# Reading a minibinder's interface with an HNH domain protein

The target is an HNH domain-containing protein from Clostridia, possibly a single domain of it.

Target sequence: MKQRDKERYRIYDQNARDQKSKTFYDSREWQLTRSDILSVCGIDVYVYMTEGVILAADTVHHIIPLKEAWDKRCDKQNLMPLHHDTHSKIEQMYKKERPVMEKKLAKMLVDFYTQTGGAV

The binding site combines helical surface with neighboring loops and the end of the target chain. An 80-residue minibinder meets it with two helices.

Starting binder: MTREERYAELKRYFDAYFGLQMAAAAVGALLNDRRKELRKAGRLGAEYEEVKELIDDTQEYWFRVQKPKKKVKRRMDALQ

In silico complex, binder last:
């Protein structure tokens, strides 16, 4: 495979994955999942676990991104409710140390469910 | 009463419980802003401790509402 063809294939594959994610976020499957999570647990889990306060959540964060684990796209264990400001901050942290943040947030979510006695 | 009518009734209860929780979260946000303000100013005396107590009370209220809200949700799910 020539270098130019290799680069063009990489661009097409990247665009296809971006479109798949876009389609998923617009899907009824996602809308129902997001709505269920936010209505059942309506607080920012990160702020609750780090600051000890309740702050209303308005977004749902994929701990392992869609591009890394499509099969976990609707798994509650992979979905953390957050306020949008918190979500933005976490996205910046992902840019620096994604594997560390994924493990940290996954453990945090498990600890949250354990600490609250399955209240959510 | 039909299953559809029963579900709609339960959904109204669920939405009302959720409303109580959103109100608690709004109070929590105000209290947390006050707590940060006092901490930044170095005012860690009686007012600071009172604000922390109100935060804890508000958090307890949120979780107390969660119990009946989840009971309603389970009943709604059983009708689907």
């Amino acid at each position: 495979m020539k270098q130019r063809d290799k680069e063009r294939y990489r661009i097409y594959d990247q665009n296809a994955r971006d479109q798949k994610s876009k389609t998923f976020y617009d899907s009824r499957e996602w809308q129902l999942t997001r709505s269920d999570i936010l209505s059942v647990c309506g607080i920012d889990v990160y702020v609750y676990m780090t600051e000890g306060v309740i702050l209303a959540a308005d977004t749902v964060h994929h701990i392992i991104p869609l591009k890394e684990a499509w099969d976990k796209r609707c798994d509650k264990q992979n979905l953390m409710p957050l306020h949008h400001d918190t979500h933005s901050k976490i996205e910046q942290m992902y840019k620096k140390e994604r594997p560390v943040m994924e493990k940290k947030l996954a453990k945090m979510l498990v600890d949250f469910y354990t600490q609250t006695g399955g209240a959510v | 009463m039909t299953r559809e009518e029963r579900y709609a009734e339960l959904k109204r209860y669920f939405d009302a419980y959720f409303g109580l929780q959103m109100a608690a979260a709004a109070v929590g946000a105000l209290l947390n802003d006050r707590r940060k303000e006092l901490r930044k100013a170095g005012r860690l005396g009686a007012e600071y401790e009172e604000v922390k107590e109100l935060i804890d009370d508000t958090q307890e209220y949120w979780f107390r509402v969660q119990k009946p809200k989840k009971k309603v949700k389970r009943r709604m799910d059983a009708l689907q």

On the target, the site covers a stretch from Asp36 to Ile43, a helix bearing Tyr48 and Glu51, a loop from Gly52 to Ala56, and Thr116 with the tail that follows it. All structures here are modeled, so every effect on binding is a prediction, not a measurement. Each mutant is built from and compared with the template, meaning the best design so far.

## Phe63 to Tyr

The binder is altered by replacing Phe63 with Tyr in helix 2, and its predicted grip loosens greatly. Phe63 rests against target Tyr48, Thr116 and Ala119. Burying an added hydroxyl there may be costly, but the mutant cannot be placed reliably enough to tell.

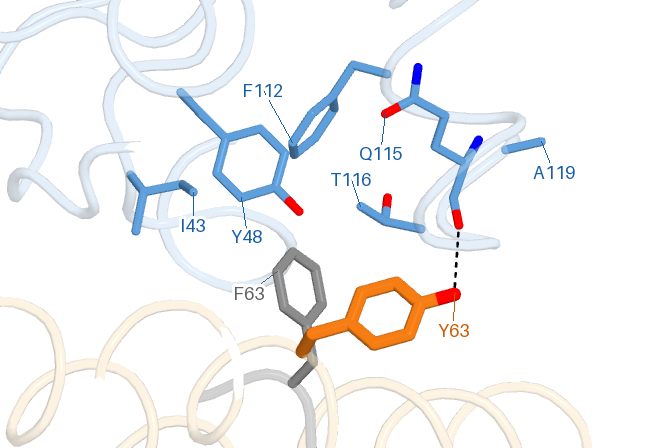
Phe63 to Tyr near target Tyr48, Thr116 and Ala119, with the old side chain gray, the new one orange and target residues blue. Throughout, dashed lines are the polar contacts of just the one model drawn; the text goes by what most predictions agree on, which may be fewer bonds.

## Arg35 to Val

Arg35 to Val, in helix 1, signals a possible loss of predicted affinity. Arginine forms a salt bridge with target Glu51, whereas the short, uncharged valine finds no lasting partner. Losing that charge pair is the likely cost.

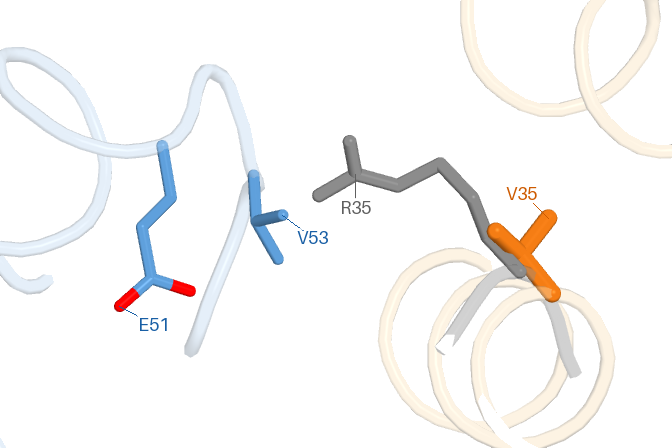
Arg35 to Val beside target Glu51 and Val53.

## Gln66 to Lys and Lys70 to Leu

With Gln66 to Lys and Lys70 to Leu in helix 2, the binder is predicted to be far weaker than the template. Gln66 hydrogen-bonds to the target backbone at Val40 and Ala119, as Lys70 does from Gly118 to Val120. Leucine's side chain cannot make such bonds, but the mutant's placement is uncertain and neither replacement can be blamed alone.

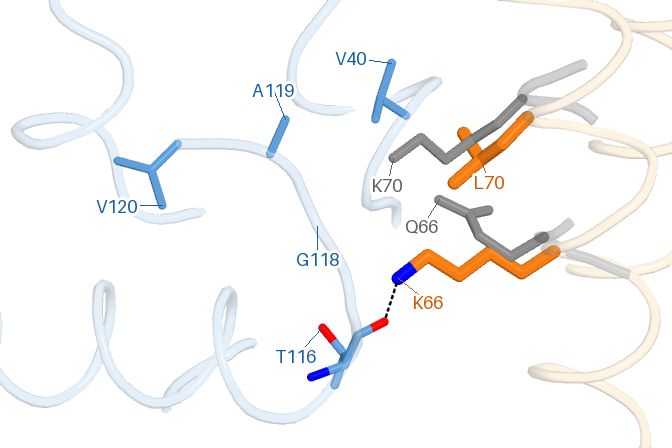
Gln66 to Lys and Lys70 to Leu near target Val40, Gly118, Ala119 and Val120.

## Met22 to Arg

Against the template, Met22 to Arg in helix 1 is predicted to give a poorer binder. Methionine only grazes target Ala56, and arginine holds no steady contact. Binder Gln66 and Lys70 lose contacts with target Ala119 while other contacts appear, so the cost may be indirect.

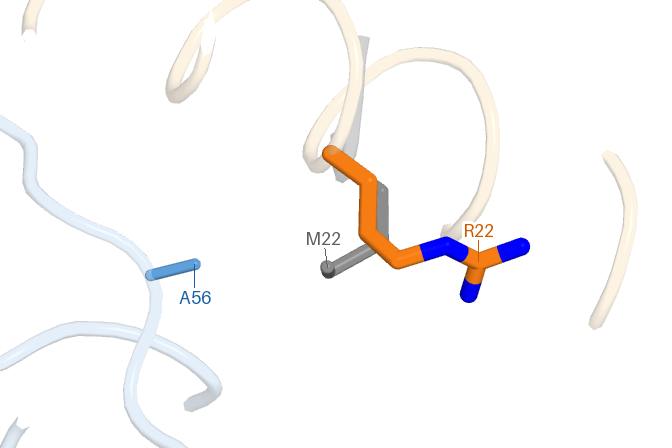
Met22 to Arg beside target Ala56.

## Phe14 to Met

Applied to the template, Phe14 to Met in helix 1 disfavors modeled binding. The ring lies against target Ser39, which methionine hardly reaches. A broad, rigid side chain probably covers this helical surface better than a slender, flexible one.

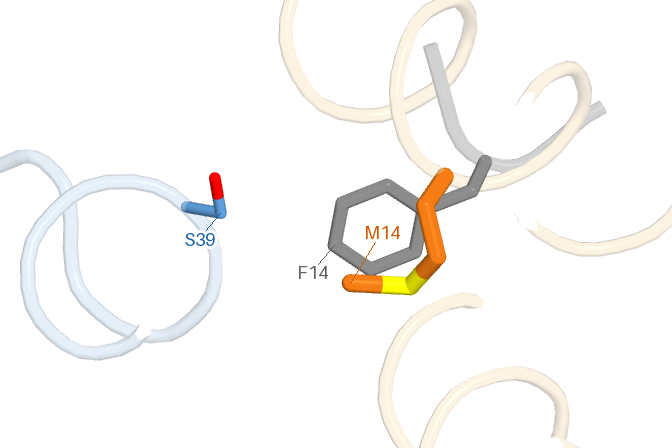
Phe14 to Met beside target Ser39.

## Gln59 to Asn and Phe63 to Lys

Helix 2 is altered by Gln59 to Asn and Phe63 to Lys, and the predicted grip tightens. Gln59 hydrogen-bonds to target Tyr48 and touches Ile54; the shorter asparagine still leans on Tyr48 but bonds to the Gly52 backbone. Of phenylalanine's target partners, Lys63 keeps only Thr116.

Elsewhere, binder Thr58 gains packing against target Ile54, and binder Arg35 gains a bond to the target's Glu51 backbone. This comparison cannot divide the credit between the replacements. Both enter the template.

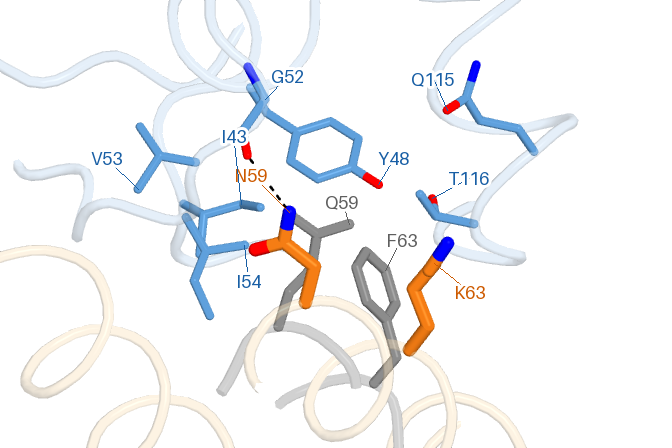
Gln59 to Asn and Phe63 to Lys near target Tyr48, Gly52, Ile54 and Thr116.

## Ala24 to Leu and Lys70 to Arg

Ala24 to Leu in helix 1, together with Lys70 to Arg in helix 2, points to a possible drop in computed affinity. Position 24 merely brushes target Ile54 either way. Position 70 trades packing against target Val120 for a bond to the Gly117 backbone. Binder Ile55 also leaves target Val53, so lost packing may matter, whichever replacement causes it.

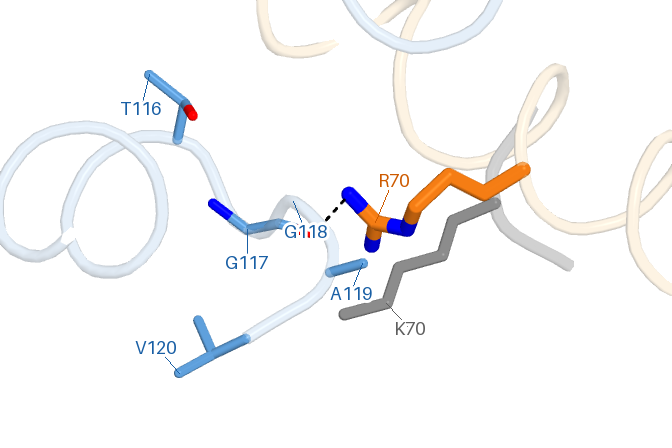
Lys70 to Arg near target Gly117 and Val120.

## Trp62 to Val

With Trp62 to Val in helix 2, the binder is expected to be much weaker than the template. Tryptophan spans target Ile43, Ile54 and Thr116, while the mutant has no dependable bound arrangement. Valine is probably too small to bridge this largely nonpolar patch.

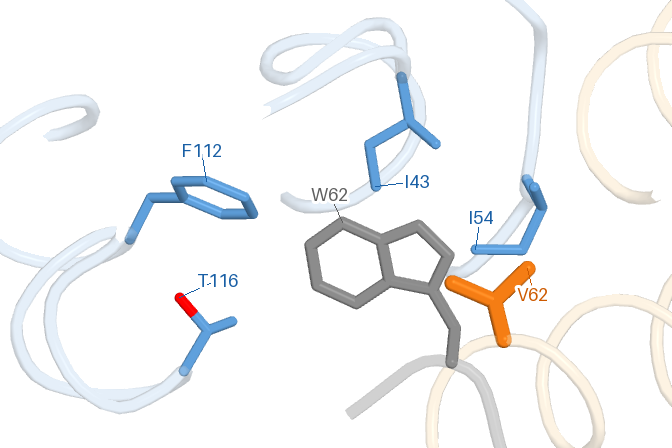
Trp62 to Val among target Ile43, Ile54 and Thr116.

## Trp62 to Tyr

Trp62 to Tyr is predicted to leave a poorer binder than the template. Tyrosine keeps both target isoleucines and touches Val120 instead of Thr116, but binder Thr58 loses target Ile54 and binder Asn59 loses target Tyr48. The penalty is milder than valine's, suggesting that a smaller aromatic ring partly substitutes for the indole.

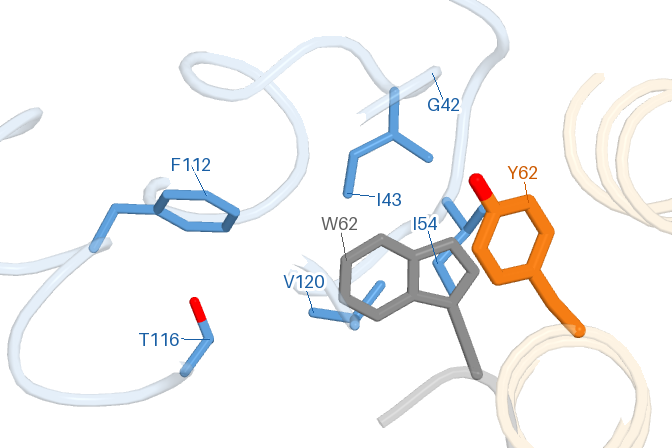
Trp62 to Tyr among target Ile43, Ile54, Thr116 and Val120.

## Phe18 to Leu

Phe18 to Leu in helix 1 strongly disfavors predicted binding. Both side chains sit against target Ser39, so the contacts do not explain the large loss.

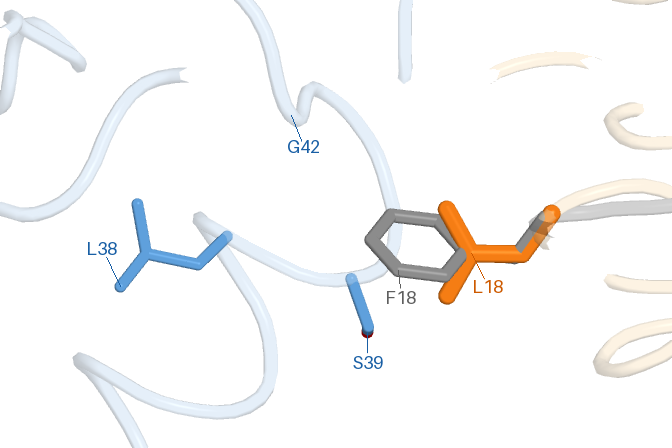
Phe18 to Leu near target Leu38, Ser39 and Gly42.

## Asn32 to His

Replacing Asn32 with His in helix 1 tightens the modeled grip. Asparagine contacts only target Val53, whereas histidine also reaches Glu51 and Leu55. Its flat ring plausibly covers more of the loop while staying polar enough for an exposed position. Binder Lys63 loses its packing against target Thr116, but His32 is carried forward.

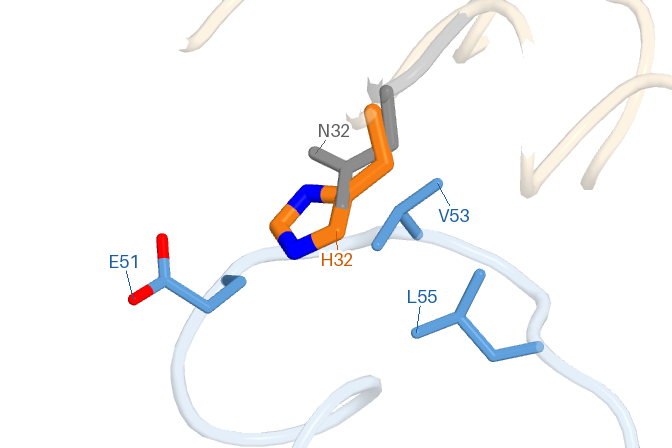
Asn32 to His beside target Glu51, Val53 and Leu55.

## Lys70 to His

Lys70 to His in helix 2 may make no difference to predicted affinity. In this template, lysine bonds to the target's Gly117 backbone; histidine instead rests on Val120, and binder Gln66 loses its bond to target Val40. The new packing may offset those losses. The template keeps Lys70.

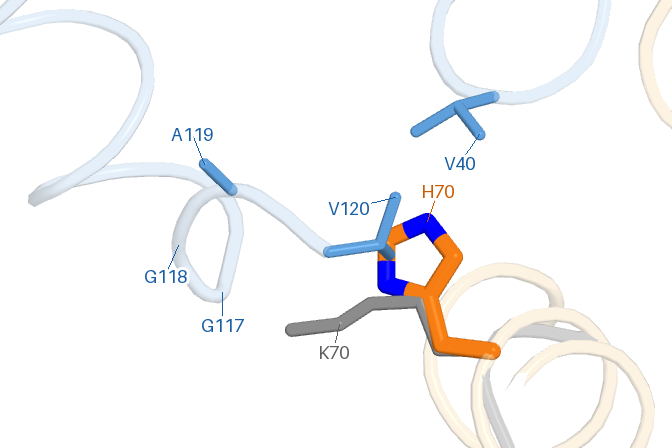
Lys70 to His near target Val40, Gly117 and Val120.

## Lys63 to Phe

With Lys63 to Phe in helix 2, the binder is predicted to be stronger than the template. Lysine now hydrogen-bonds to target Tyr48, while phenylalanine packs against both Tyr48 and Thr116. Binder Gln66 and Lys70 also regain target Ala119, and Phe63 joins the template.

This suggests that the earlier paired gain owes more to Asn59 than to Lys63, although Gln59 to Asn is never tested alone.

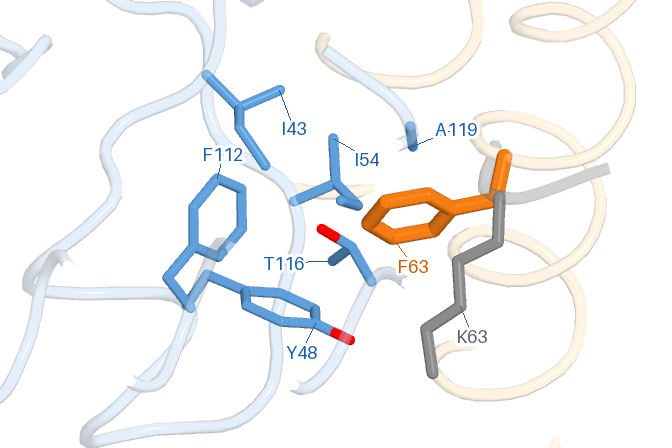
Lys63 to Phe near target Tyr48, Thr116 and Ala119.

## His32 to Arg

Against the template, His32 to Arg in helix 1 is predicted to leave binding about unchanged. Arginine keeps target Val53, exchanges Leu55 for Val47 and forms a salt bridge with Glu51. Binder Arg35 and Arg39 lose their own bridges to that glutamate, so the new charge seems to displace existing partners. His32 stays.

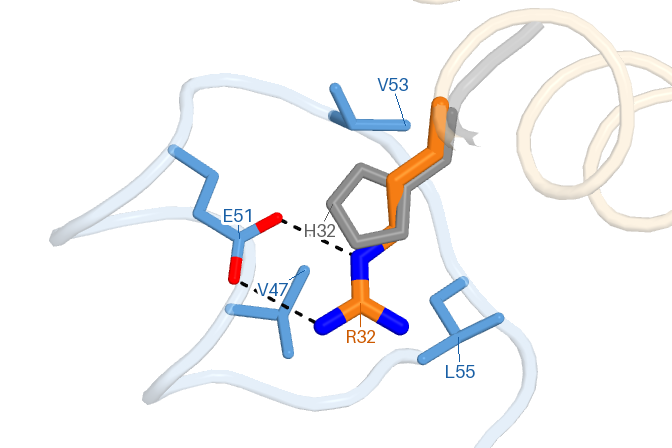
His32 to Arg near target Val47, Glu51, Val53 and Leu55.

## Ala29 to Leu

Applied to the template, Ala29 to Leu in helix 1 is roughly neutral for computed binding. Alanine skims target Ile54 and Leu55, and leucine settles against Leu55. An added contact evidently need not bring a gain, and Ala29 remains.

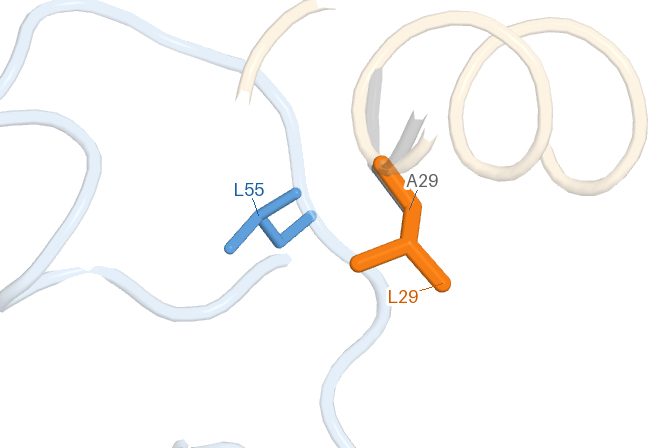
Ala29 to Leu beside target Leu55.

## Gly28 to Ile

Helix 1 is altered by Gly28 to Ile, and the predicted grip loosens sharply. Glycine lightly touches the target loop from Val53 to Leu55. Isoleucine presses on Val53 and Ile54, but binder Ala25 loses target Leu55 and Ala56, and binder His32 loses target Glu51. The branched side chain probably props the helix away from the loop.

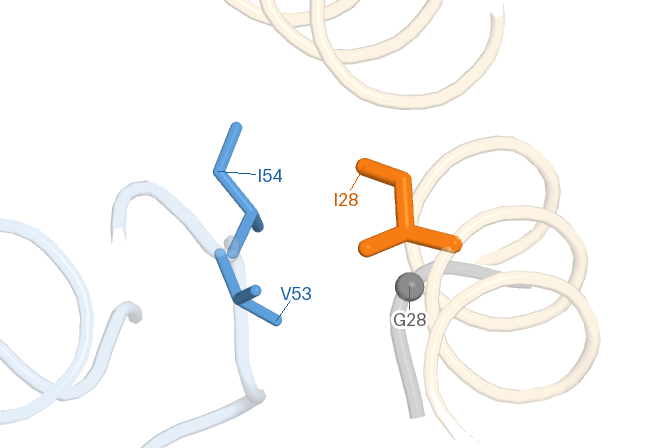
Gly28 to Ile beside target Val53 and Ile54.

## Asn59 to Ile

Asn59 to Ile in helix 2 registers as possibly neutral for predicted affinity. Asparagine here bonds to the target backbone at Gly52 and Ile54; isoleucine gives up those bonds and lies against Tyr48 and Ile54. Nonpolar packing appears to compensate, and the template retains Asn59.

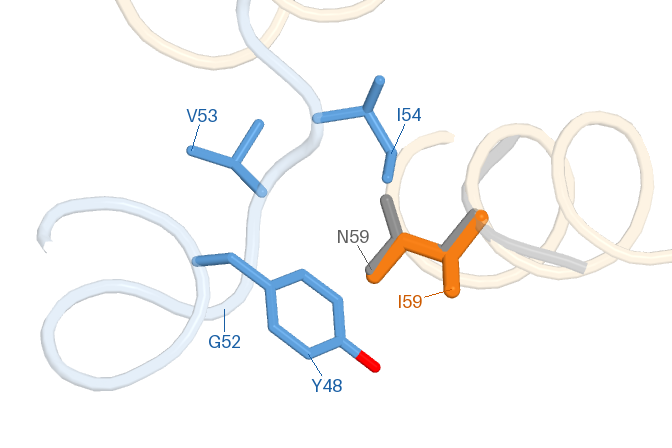
Asn59 to Ile near target Tyr48, Gly52 and Ile54.

## What this target asks of a binder

The best design carries Asn32 to His and Gln59 to Asn, with Phe63 restored, and is predicted to bind far better than the start.

Final binder: MTREERYAELKRYFDAYFGLQMAAAAVGALLHDRRKELRKAGRLGAEYEEVKELIDDTNEYWFRVQKPKKKVKRRMDALQ

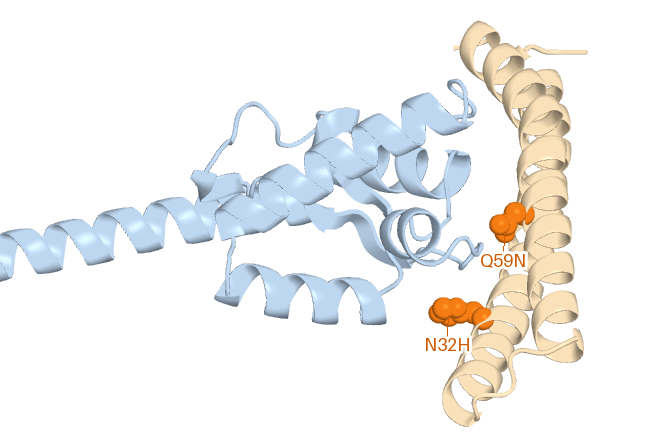
The final complex, with the target pale blue, the binder pale orange and the changed side chains, His32 and Asn59, as orange spheres.

The predictions favor an aromatic core on the binder: Trp62 over target Ile43 and Ile54, Phe63 against target Tyr48 and Thr116, and Phe14 and Phe18 over target Ser39. Along the target loop from Gly52 to Ala56, they favor glycine at binder position 28, histidine or arginine at 32, and asparagine or isoleucine at 59. Position 29 accepts alanine or leucine.

Around that core, they favor polar partners. Binder Arg35 and Arg39 pair with target Glu51, binder Lys73 pairs with target Asp36, and binder Gln66, Lys69 and Lys70 bond to target backbone. Of these, only positions 35 and 70 are tested alone, and 70 tolerates histidine.

The predictions argue against shrinking the aromatic residues, tyrosine at 63, bulk at 28, arginine at 22 and valine at 35. They also disfavor pairing Lys66 with Leu70, or Leu24 with Arg70.